Design review of an antibody Fv against a bacterial EthD domain-containing protein

Target, EthD domain-containing protein from Gammaproteobacteria: MMKLICIVKRLPELSYEEFLDHWCYQHADLIKKYADVLGINRYVQSQSIESREIQSQMTSLRNMTDFDFDGIAELWYPSLEIHLNSRNTLEGAQALEEIIADEKRFIDLSRSRMWYSCEYTVL
Starting binder, an antibody Fv, numbered sequentially along each chain: VH: QVQLVQSGAEVKKPGASVKVSCKASGYTFTDYSINWVRQATGQGLEWMGGMFPKEKVAGYAQKFQGRVTMTTNTAISTAYMELSSLRSEDTAVYYCVRTSNEYENGELKRDDEPWGQGTLVTVSS VL: QSVLTQPPSASGTPGQRVTISCSGSSSLFGFFGISWYQQLPGTAPKLLIYSNNKRASGVPDRFSGSKSGTSASLAIGGLQSEDEADYYCAAIPRVGSFLIVFGGGTRLTVL

Predicted structure:
């Protein structure tokens, strides 16, 4: 099982509400449309909980600096092989093109991050 | 420098299999992918599939799904392409090619793409 | 039929500039990088151009590539007799892929 983790920062011209509207509806629908073509088993969007006071207590105990992002997306694939091969077809490449084009409509990609990971369950 | 040296020409009967080798030298074998491309006499280039040796992941063109297997032996820096259930239409020159899609700071890290010398496979009754 | 369309032949005289076209779907040109290969008679193909317009190492600057919309072009300036060859465009995914989609090829004759 392989997971792609995405830390997402919205375009500077969008409000958080405009970002969420696009992300949770339009972009989510596009991911559902192409989930089978791209080999996506699970897709989860994690939105920040707005809680300035509680958040500051947690981070100040650890002397953390601010990290400016708007949410996290997580995508699960059965394997790295399935992930790569889904993109090595014309259908998969076209699906990925549409997803990337939609990302550019609401995500500041230069201030966002993506990486492959594997999970190790401790509890 | 960088070389890809392929196994010699082969003559096969329909229904047989062929396994072409591609021995790499002059670079770190697992840092690049290997692709296989064939060309029938007087015709164009046709991509068959490719392999990431480090990840041990292969991908095949739909046309060859079920008939082709691409493997590597990293200890001797060698890639293999095996094509089964051969037909006369499989008569072609088969090439291995080293490719790189690694980027650094938005730039392609390497632009060198060496090809093997080609292996003629003839399928005849 | 090839997914990337090239004219089957082209010709020119020494010193002339010739252009070879390659056309395809918007996804092949929007997401993929376009490469160009030269294949001299009896030899393996050789990479000339990658990422639409970048020359491979050792390729003379009289070879240039461009891409606009759903079409790409290879231009050969100062045509020489040694340029007589088959030329292939290819669409190559930019990330996480080894897929290669070749054009049908163009035979260039130097008259």
């Amino acid at each position: 099982m392989m997971k792609l983790i995405c830390i997402v920062k919205r375009l500077p011209e969008l409000s958080y509400e405009e970002f969420l509207d696009h992300w949770c509806y339009q972009h989510a629908d596009l991911i559902k449309k192409y989930a089978d073509v791209l080999g996506i088993n699970r897709y989860v969007q994690s939105q920040s909980i707005e809680s300035r006071e509680i958040q500051s207590q947690m981070t100040s105990l650890r002397n953390m600096t601010d990290f400016d992002f708007d949410g996290i997306a997580e995508l699960w694939y059965p394997s790295l092989e399935i992930h790569l091969n889904s993109r090595n077809t014309l259908e998969g490449a076209q699906a990925l093109e549409e997803i990337i084009a939609d990302e550019k409509r609401f995500i500041d990609l230069s201030r966002s991050r993506m990486w492959y990971s594997c999970e190790y369950t401790v509890l | 420098q960088v070389q890809l040296v392929q196994s010699g020409a082969e003559v096969k009967k329909p229904g047989a299999s062929v396994k072409v080798s591609c021995k790499a030298s002059g670079y770190t074998f697992t840092d690049y992918s290997i692709n296989w491309v064939r060309q029938a006499t007087g015709q164009g280039l046709e991509w068959m599939g490719g392999m990431f040796p480090k990840e041990k992941v292969a991908g095949y063109a739909q046309k060859f799904q079920g008939r082709v297997t691409m493997t590597t032996n990293t200890a001797i820096s060698t890639a293999y392409m095996e094509l089964s259930s051969l037909r006369s239409e499989d008569t072609a020159v088969y090439y291995c090619v080293r490719t790189s899609n690694e980027y650094e700071n938005g730039e392609l890290k390497r632009d060198d793409e060496p090809w093997g010398q080609g292996t003629l496979v003839t399928v005849s009754s | 039929q090839s997914v990337l369309t090239q004219p089957p032949s082209a010709s020119g005289t020494p010193g002339q500039r010739v252009t070879i076209s390659c056309s395809g779907s918007s996804s092949l040109f929007g997401f993929f990088g376009i490469s160009w290969y030269q294949q001299l008679p009896g030899t393996a193909p050789k990479l000339l151009i990658y990422s639409n317009n970048k020359r491979a190492s050792g390729v003379p600057d009289r070879f240039s590539g461009s891409k606009s919309g759903t079409s790409a072009s290879l231009a050969i300036g100062g045509l020489q007799s040694e340029d007589e060859a088959d030329y292939y465009c290819a669409a190559i995914p930019r990330v996480g892929s080894f897929l290669i989609v070749f054009g049908g090829g163009t035979r260039l004759t130097v008259l």
Nothing here was measured in a laboratory: the structures are computed, and each effect was called from how favorably a structure prediction model rated the interface.

The first mutant combined two light-chain mutations, serine 27 to leucine in the first CDR loop and phenylalanine 98 to proline in the third. It is predicted to be deleterious, so the starting design stayed the baseline. Neither the start nor the mutant was placed on the target with any confidence. There are therefore no reliable contacts to explain the result, and the two mutations cannot be told apart.

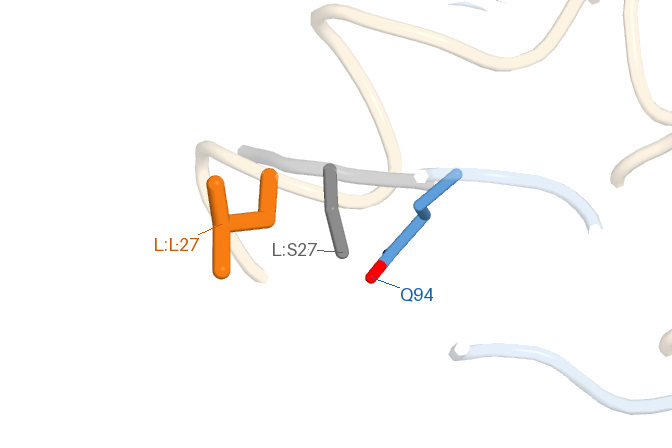
Light-chain serine 27 to leucine, with the old side chain in gray, the new one in orange and target Gln94 in blue. In every panel, a dashed line is a polar contact in that particular model; a bond that most other predictions lack is treated as absent in the text.

The second mutant paired heavy-chain valine 57 to isoleucine, in the second CDR loop, with light-chain phenylalanine 31 to alanine, in the first. It outperforms the start in silico and became the baseline with both mutations. The model now placed the binder with confidence: Ile57 lay against target Leu80, Glu81 and Leu84, and light-chain Ala31 against target Ala93 and Glu97. Isoleucine's extra bulk probably suits the two leucines, but the gain belongs to the pair.

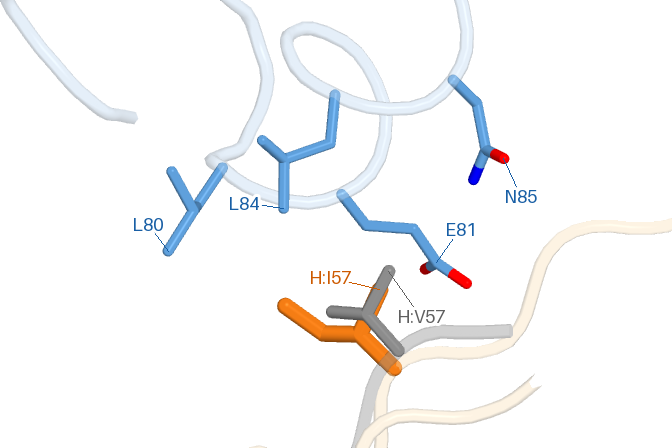
Heavy-chain valine 57 to isoleucine near target Leu80, Glu81, Leu84 and Asn85.

Next came light-chain glycine 30 to arginine together with light-chain phenylalanine 98 to valine. Predicted binding is strongly reduced, and the baseline was kept. Before, Gly30 only grazed target Glu97, and Phe98 made slight contact with target Asn85 and Asn88; afterwards the confident placement was gone. Arginine and glutamate carry opposite charges, so charge alone does not account for the loss, and the contacts do not show which mutation did the harm.

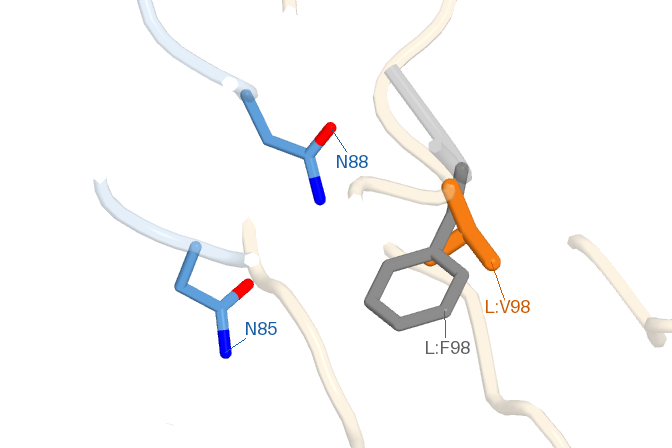
Light-chain phenylalanine 98 to valine, the mutant laid onto the baseline's pose, with target Asn85 and Asn88.

Light-chain phenylalanine 98 to leucine was then tested alone. It is predicted to boost binding and was carried forward. Where Phe98 had touched target Asn85 and Asn88 only lightly, Leu98 sat firmly against Asn88, and its backbone hydrogen-bonded to that residue. Nearby, light-chain Pro93 and Val95 gained contact with target Ala93, and Ala31 with target Gln94, while Ser27 lost most of its contact with Gln94. Leucine's smaller, still greasy side chain may simply fit this spot better.

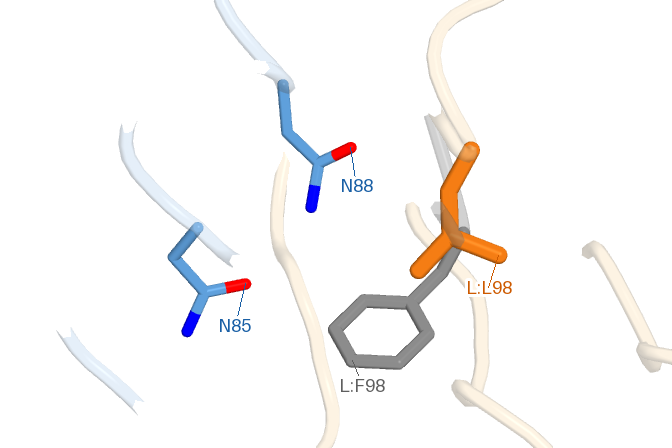
Light-chain phenylalanine 98 to leucine beside target Asn85 and Asn88.

The following mutant changed two neighbors in the third light-chain loop, serine 97 to valine and leucine 98 to serine. The calculation strongly disfavored it, and the baseline stood. The Ser97 side chain had hydrogen-bonded to the backbone of target Arg87 and to Asn88, while Leu98 packed against Asn88. No confident placement survived. Valine's side chain cannot hydrogen-bond and serine is small and polar, so both changes plausibly hurt, though neither was isolated.

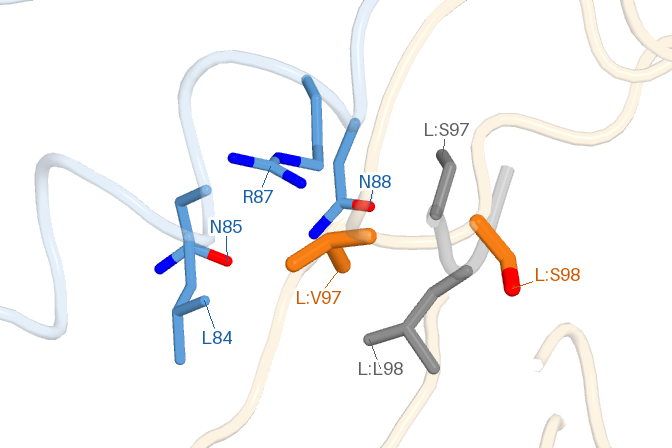
Light-chain serine 97 to valine and leucine 98 to serine, the mutant laid onto the baseline's pose, near target Leu84, Asn85, Arg87 and Asn88.

Light-chain serine 27 to proline and leucine 98 to glutamine were made together. This mutant is predicted to be highly deleterious and was dropped. Ser27 had only a marginal contact with target Gln94, whereas Leu98 held Asn88 through both packing and its backbone; the mutant had no trustworthy pose. Glutamine's polar side chain may be a poor substitute for leucine, but the proline could also have contributed.

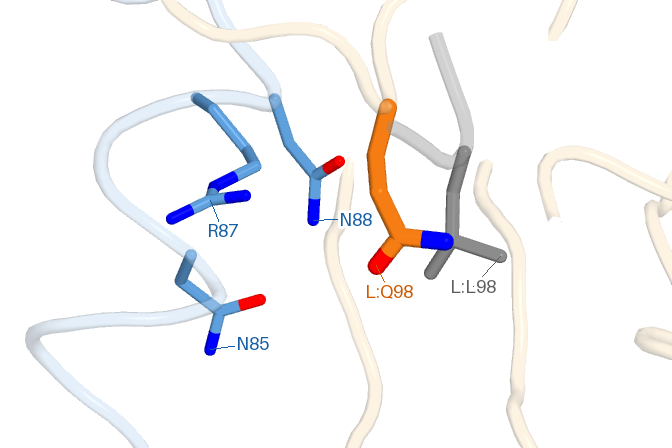
Light-chain leucine 98 to glutamine, the mutant laid onto the baseline's pose, near target Asn85, Arg87 and Asn88.

Another light-chain pair followed: phenylalanine 32 to tyrosine in the first loop and leucine 99 to tyrosine in the third. It underperforms badly in silico, leaving the baseline unchanged. Phe32 had packed on target Leu90, Ala93 and Gln94, and Leu99 on Asn88, Thr89 and Leu90, but the mutant gave no confident interface. Tyrosine adds a polar hydroxyl at position 32 and much more bulk at 99, either of which might be unwelcome beside Leu90.

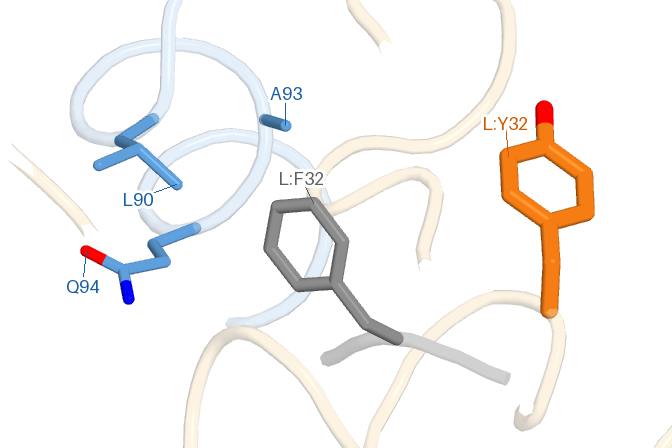
Light-chain phenylalanine 32 to tyrosine, the mutant laid onto the baseline's pose, with target Leu90, Ala93 and Gln94.

On the heavy chain, phenylalanine 52 to tryptophan was made by itself in the second CDR loop. Predicted binding is improved, and Trp52 joined the baseline. Both aromatic side chains packed on target Leu84, so the partner did not change. Tryptophan's larger surface probably covers that leucine better. In the same model, the backbone of light-chain Gly96 also gained a hydrogen bond to target Arg87.

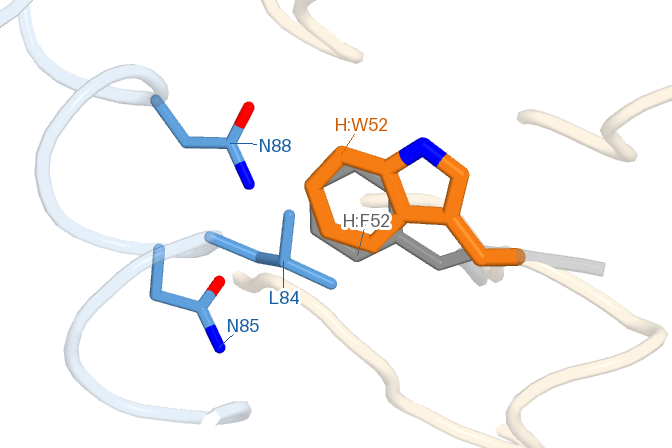
Heavy-chain phenylalanine 52 to tryptophan, with target Leu84, Asn85 and Asn88.

Heavy-chain tryptophan 52 to asparagine was next combined with light-chain alanine 31 to tyrosine. The mutant is predicted to diminish binding severely, and both mutations were discarded. Trp52 had covered target Leu84 and Ala31 had nestled against Gln94 and Glu97; neither replacement had a dependable contact. Asparagine is smaller and polar, a likely mismatch for a leucine, while tyrosine is far bulkier than alanine. Their separate shares are unknown.

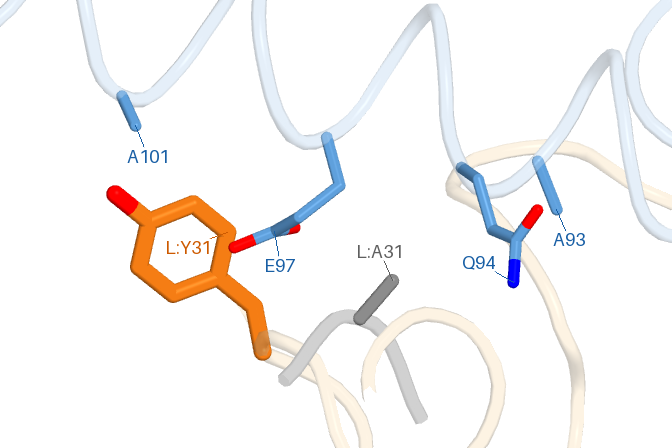
Light-chain alanine 31 to tyrosine, the mutant laid onto the baseline's pose, near target Ala93, Gln94, Glu97 and Ala101.

Two more mutations in the third light-chain loop, isoleucine 92 to valine and glycine 96 to proline, were tried as a pair. The calculation favored the pair, and both entered the baseline. Position 92 had no steady contact with the target before or after, and the backbone at 96 kept its hydrogen bond to target Arg87. The only new contact was elsewhere, heavy-chain Glu55 against target Leu84, so the contacts explain little of the gain.

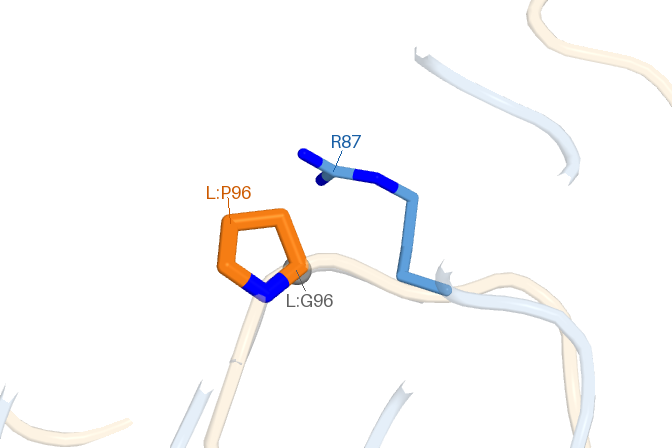
Light-chain glycine 96 to proline beside target Arg87.

Light-chain valine 95 to alanine was a single mutation. Predicted binding is greatly reduced, so valine stayed. Val95 had packed on target Ala93, Leu96 and Glu97, whereas Ala95 kept only Leu96. Losses spread further: heavy-chain Glu55 left Leu84, and light-chain Pro96 and Ser97 lost their recorded contacts with Arg87. Alanine is probably too small to fill this site.

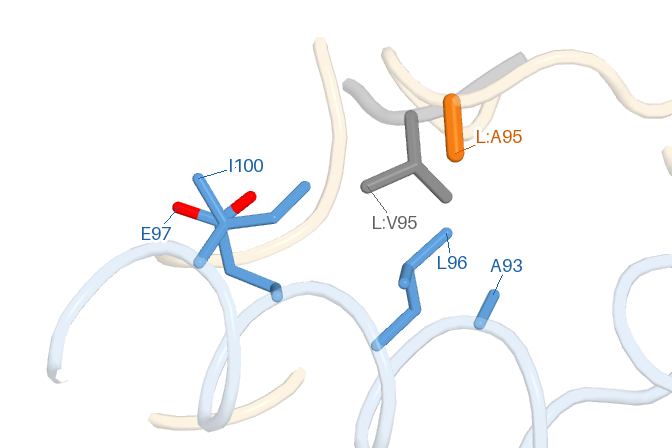
Light-chain valine 95 to alanine, with target Ala93, Leu96, Glu97 and Ile100.

The next mutant joined heavy-chain tryptophan 52 to valine with light-chain leucine 99 to threonine. It is predicted to be strongly deleterious, and the baseline remained. Contact with target Leu84 from position 52, and with Asn88, Thr89 and Leu90 from position 99, could no longer be modelled with confidence. Valine offers far less surface than tryptophan, and threonine is more polar than leucine; either change may have mattered.

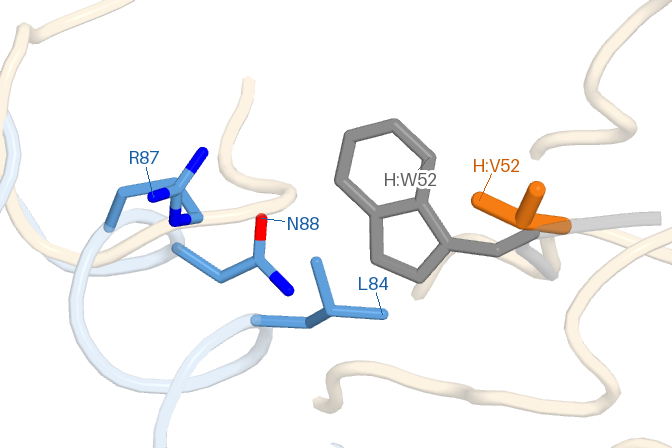
Heavy-chain tryptophan 52 to valine, the mutant laid onto the baseline's pose, with target Leu84, Arg87 and Asn88.

Light-chain alanine 31 to phenylalanine and leucine 98 to asparagine came next. This mutant falls far below the baseline in silico and was rejected. Ala31 had packed on target Gln94 and Glu97, and Leu98 on Asn88 with a backbone hydrogen bond, but the confident pose disappeared. A large ring at 31 and a polar side chain at 98 are both plausible causes, and the pair cannot separate them.

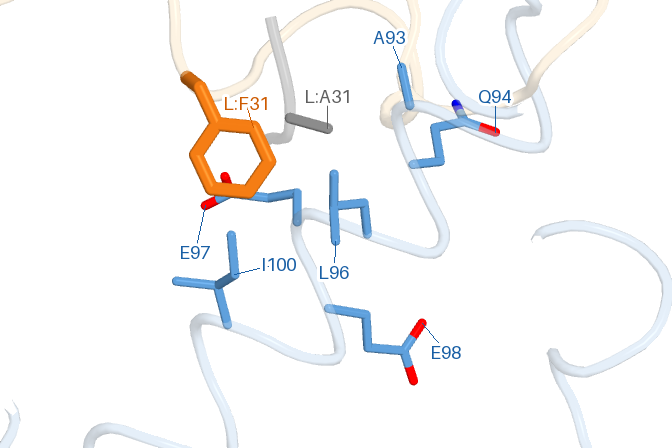
Light-chain alanine 31 to phenylalanine, the mutant laid onto the baseline's pose, near target Ala93, Gln94, Leu96, Glu97, Glu98 and Ile100.

Heavy-chain tryptophan 52 to phenylalanine was tested alone. It is predicted to be markedly deleterious, and tryptophan was retained. Phe52 still packed on target Leu84, but heavy-chain Glu55 lost its contact with the same leucine. The smaller ring probably covers Leu84 less well, in keeping with the earlier comparison of these two residues.

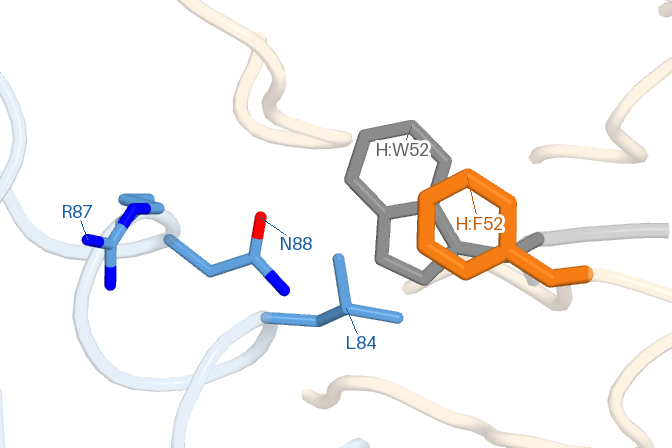
Heavy-chain tryptophan 52 to phenylalanine, with target Leu84, Arg87 and Asn88.

Light-chain arginine 94 to proline was paired with leucine 99 to arginine, both in the third loop. Predicted binding drops sharply, and neither mutation was kept. Arg94 had formed a salt bridge with target Glu97, which proline, having no charge, cannot make. Leu99 had packed on Asn88, Thr89 and Leu90, where a charged arginine is probably ill suited. The mutant had no confident pose, and the two effects remain entangled.

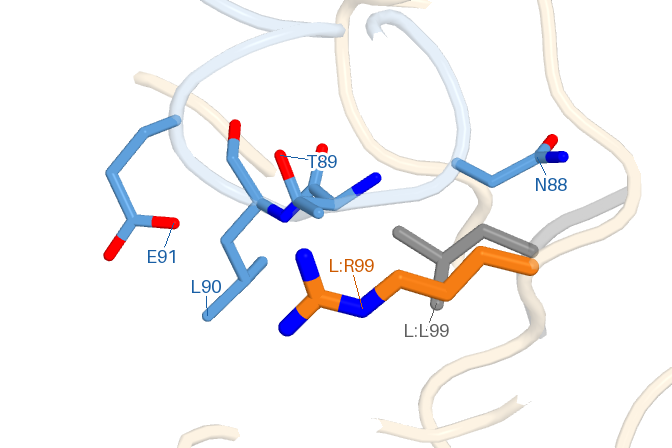
Light-chain leucine 99 to arginine, the mutant laid onto the baseline's pose, near target Asn88, Thr89, Leu90 and Glu91.

Light-chain phenylalanine 32 to leucine and leucine 98 to methionine formed the next mutant. It is disfavored by the calculation, though less severely than many others, and the baseline held. Leu32 kept target Leu90 but lost Ala93, perhaps because it is smaller than phenylalanine. Met98 kept both the packing and the backbone hydrogen bond to Asn88. Light-chain Leu28 and Val101 even gained contact with Leu90, so contacts alone do not settle the matter.

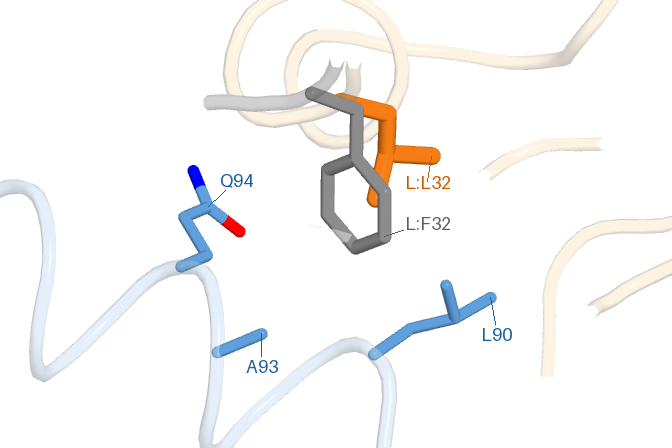
Light-chain phenylalanine 32 to leucine, with target Leu90, Ala93 and Gln94.

In the third light-chain loop, valine 95 to phenylalanine was then combined with proline 96 to glycine. The mutant is predicted to be heavily deleterious, and the baseline was left as it was. Phe95 kept target Ala93, Leu96 and Glu97 and added Arg87, yet Gly96 barely reached Arg87, Ser97 lost its packing there, and heavy-chain Glu55 lost Leu84. The extra bulk at 95 may have disturbed its surroundings, but the glycine is an equally open explanation.

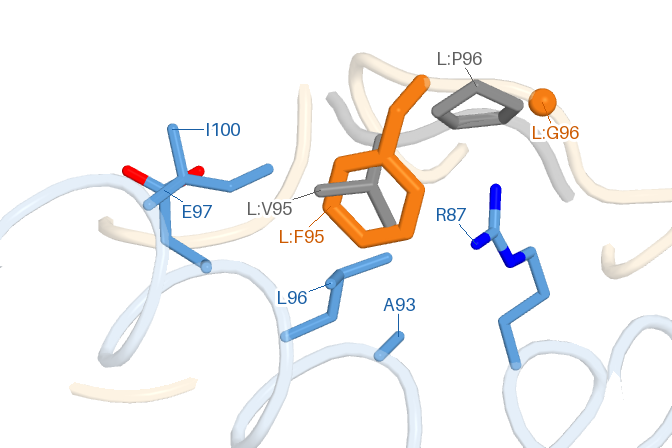
Light-chain valine 95 to phenylalanine and proline 96 to glycine, with target Arg87, Ala93, Leu96, Glu97 and Ile100.

That was the last mutant. The best design overall is the baseline set by light-chain isoleucine 92 to valine with glycine 96 to proline, and it is predicted to be far better than the start, with a confident interface.
Final binder: VH: QVQLVQSGAEVKKPGASVKVSCKASGYTFTDYSINWVRQATGQGLEWMGGMWPKEKIAGYAQKFQGRVTMTTNTAISTAYMELSSLRSEDTAVYYCVRTSNEYENGELKRDDEPWGQGTLVTVSS VL: QSVLTQPPSASGTPGQRVTISCSGSSSLFGAFGISWYQQLPGTAPKLLIYSNNKRASGVPDRFSGSKSGTSASLAIGGLQSEDEADYYCAAVPRVPSLLIVFGGGTRLTVL

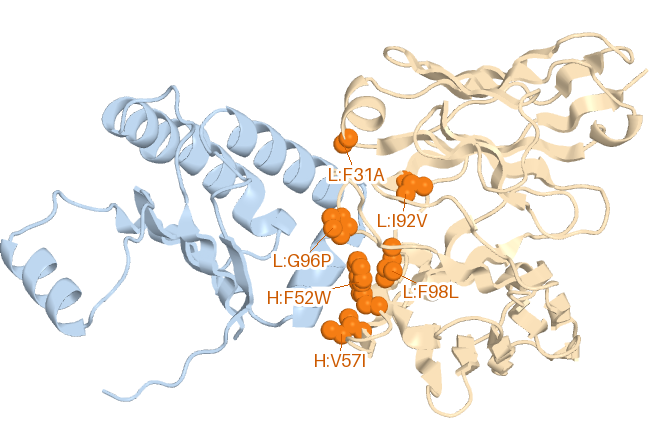
The whole final complex, with the target in pale blue, the binder in pale orange and the side chains that differ from the start as orange spheres.

The predictions favor a binder that grips target residues 80 to 97 with both chains. On the heavy chain, position 52 wants a broad aromatic: tryptophan beat phenylalanine in both direct comparisons, and the mutants with asparagine or valine did badly, though each had a partner mutation. Isoleucine at 57 suits the Leu80, Glu81 and Leu84 patch, and the backbone of Ala58 adds a hydrogen bond to Asn85.

On the light chain, position 31 appears to want something small, and 32 phenylalanine, but every test at these positions was paired. Position 95 needs more than alanine; valine serves well, while phenylalanine's effect was not isolated. At 98, leucine beat phenylalanine outright, and every paired mutant with another residue there lost. Leucine at 99 is the safest choice against Asn88, Thr89 and Leu90. Arginine at 94 answers the charge of Glu97, and serine at 97 supplies hydrogen bonds to Arg87 and Asn88; each was replaced only once, alongside another mutation. Proline at 96 is favored only as part of a pair.

What to avoid, by these predictions, is shrinking the side chains at heavy-chain 52 or light-chain 95, and, more tentatively, putting polar or charged groups at light-chain 98 and 99 or bulky rings at light-chain 31.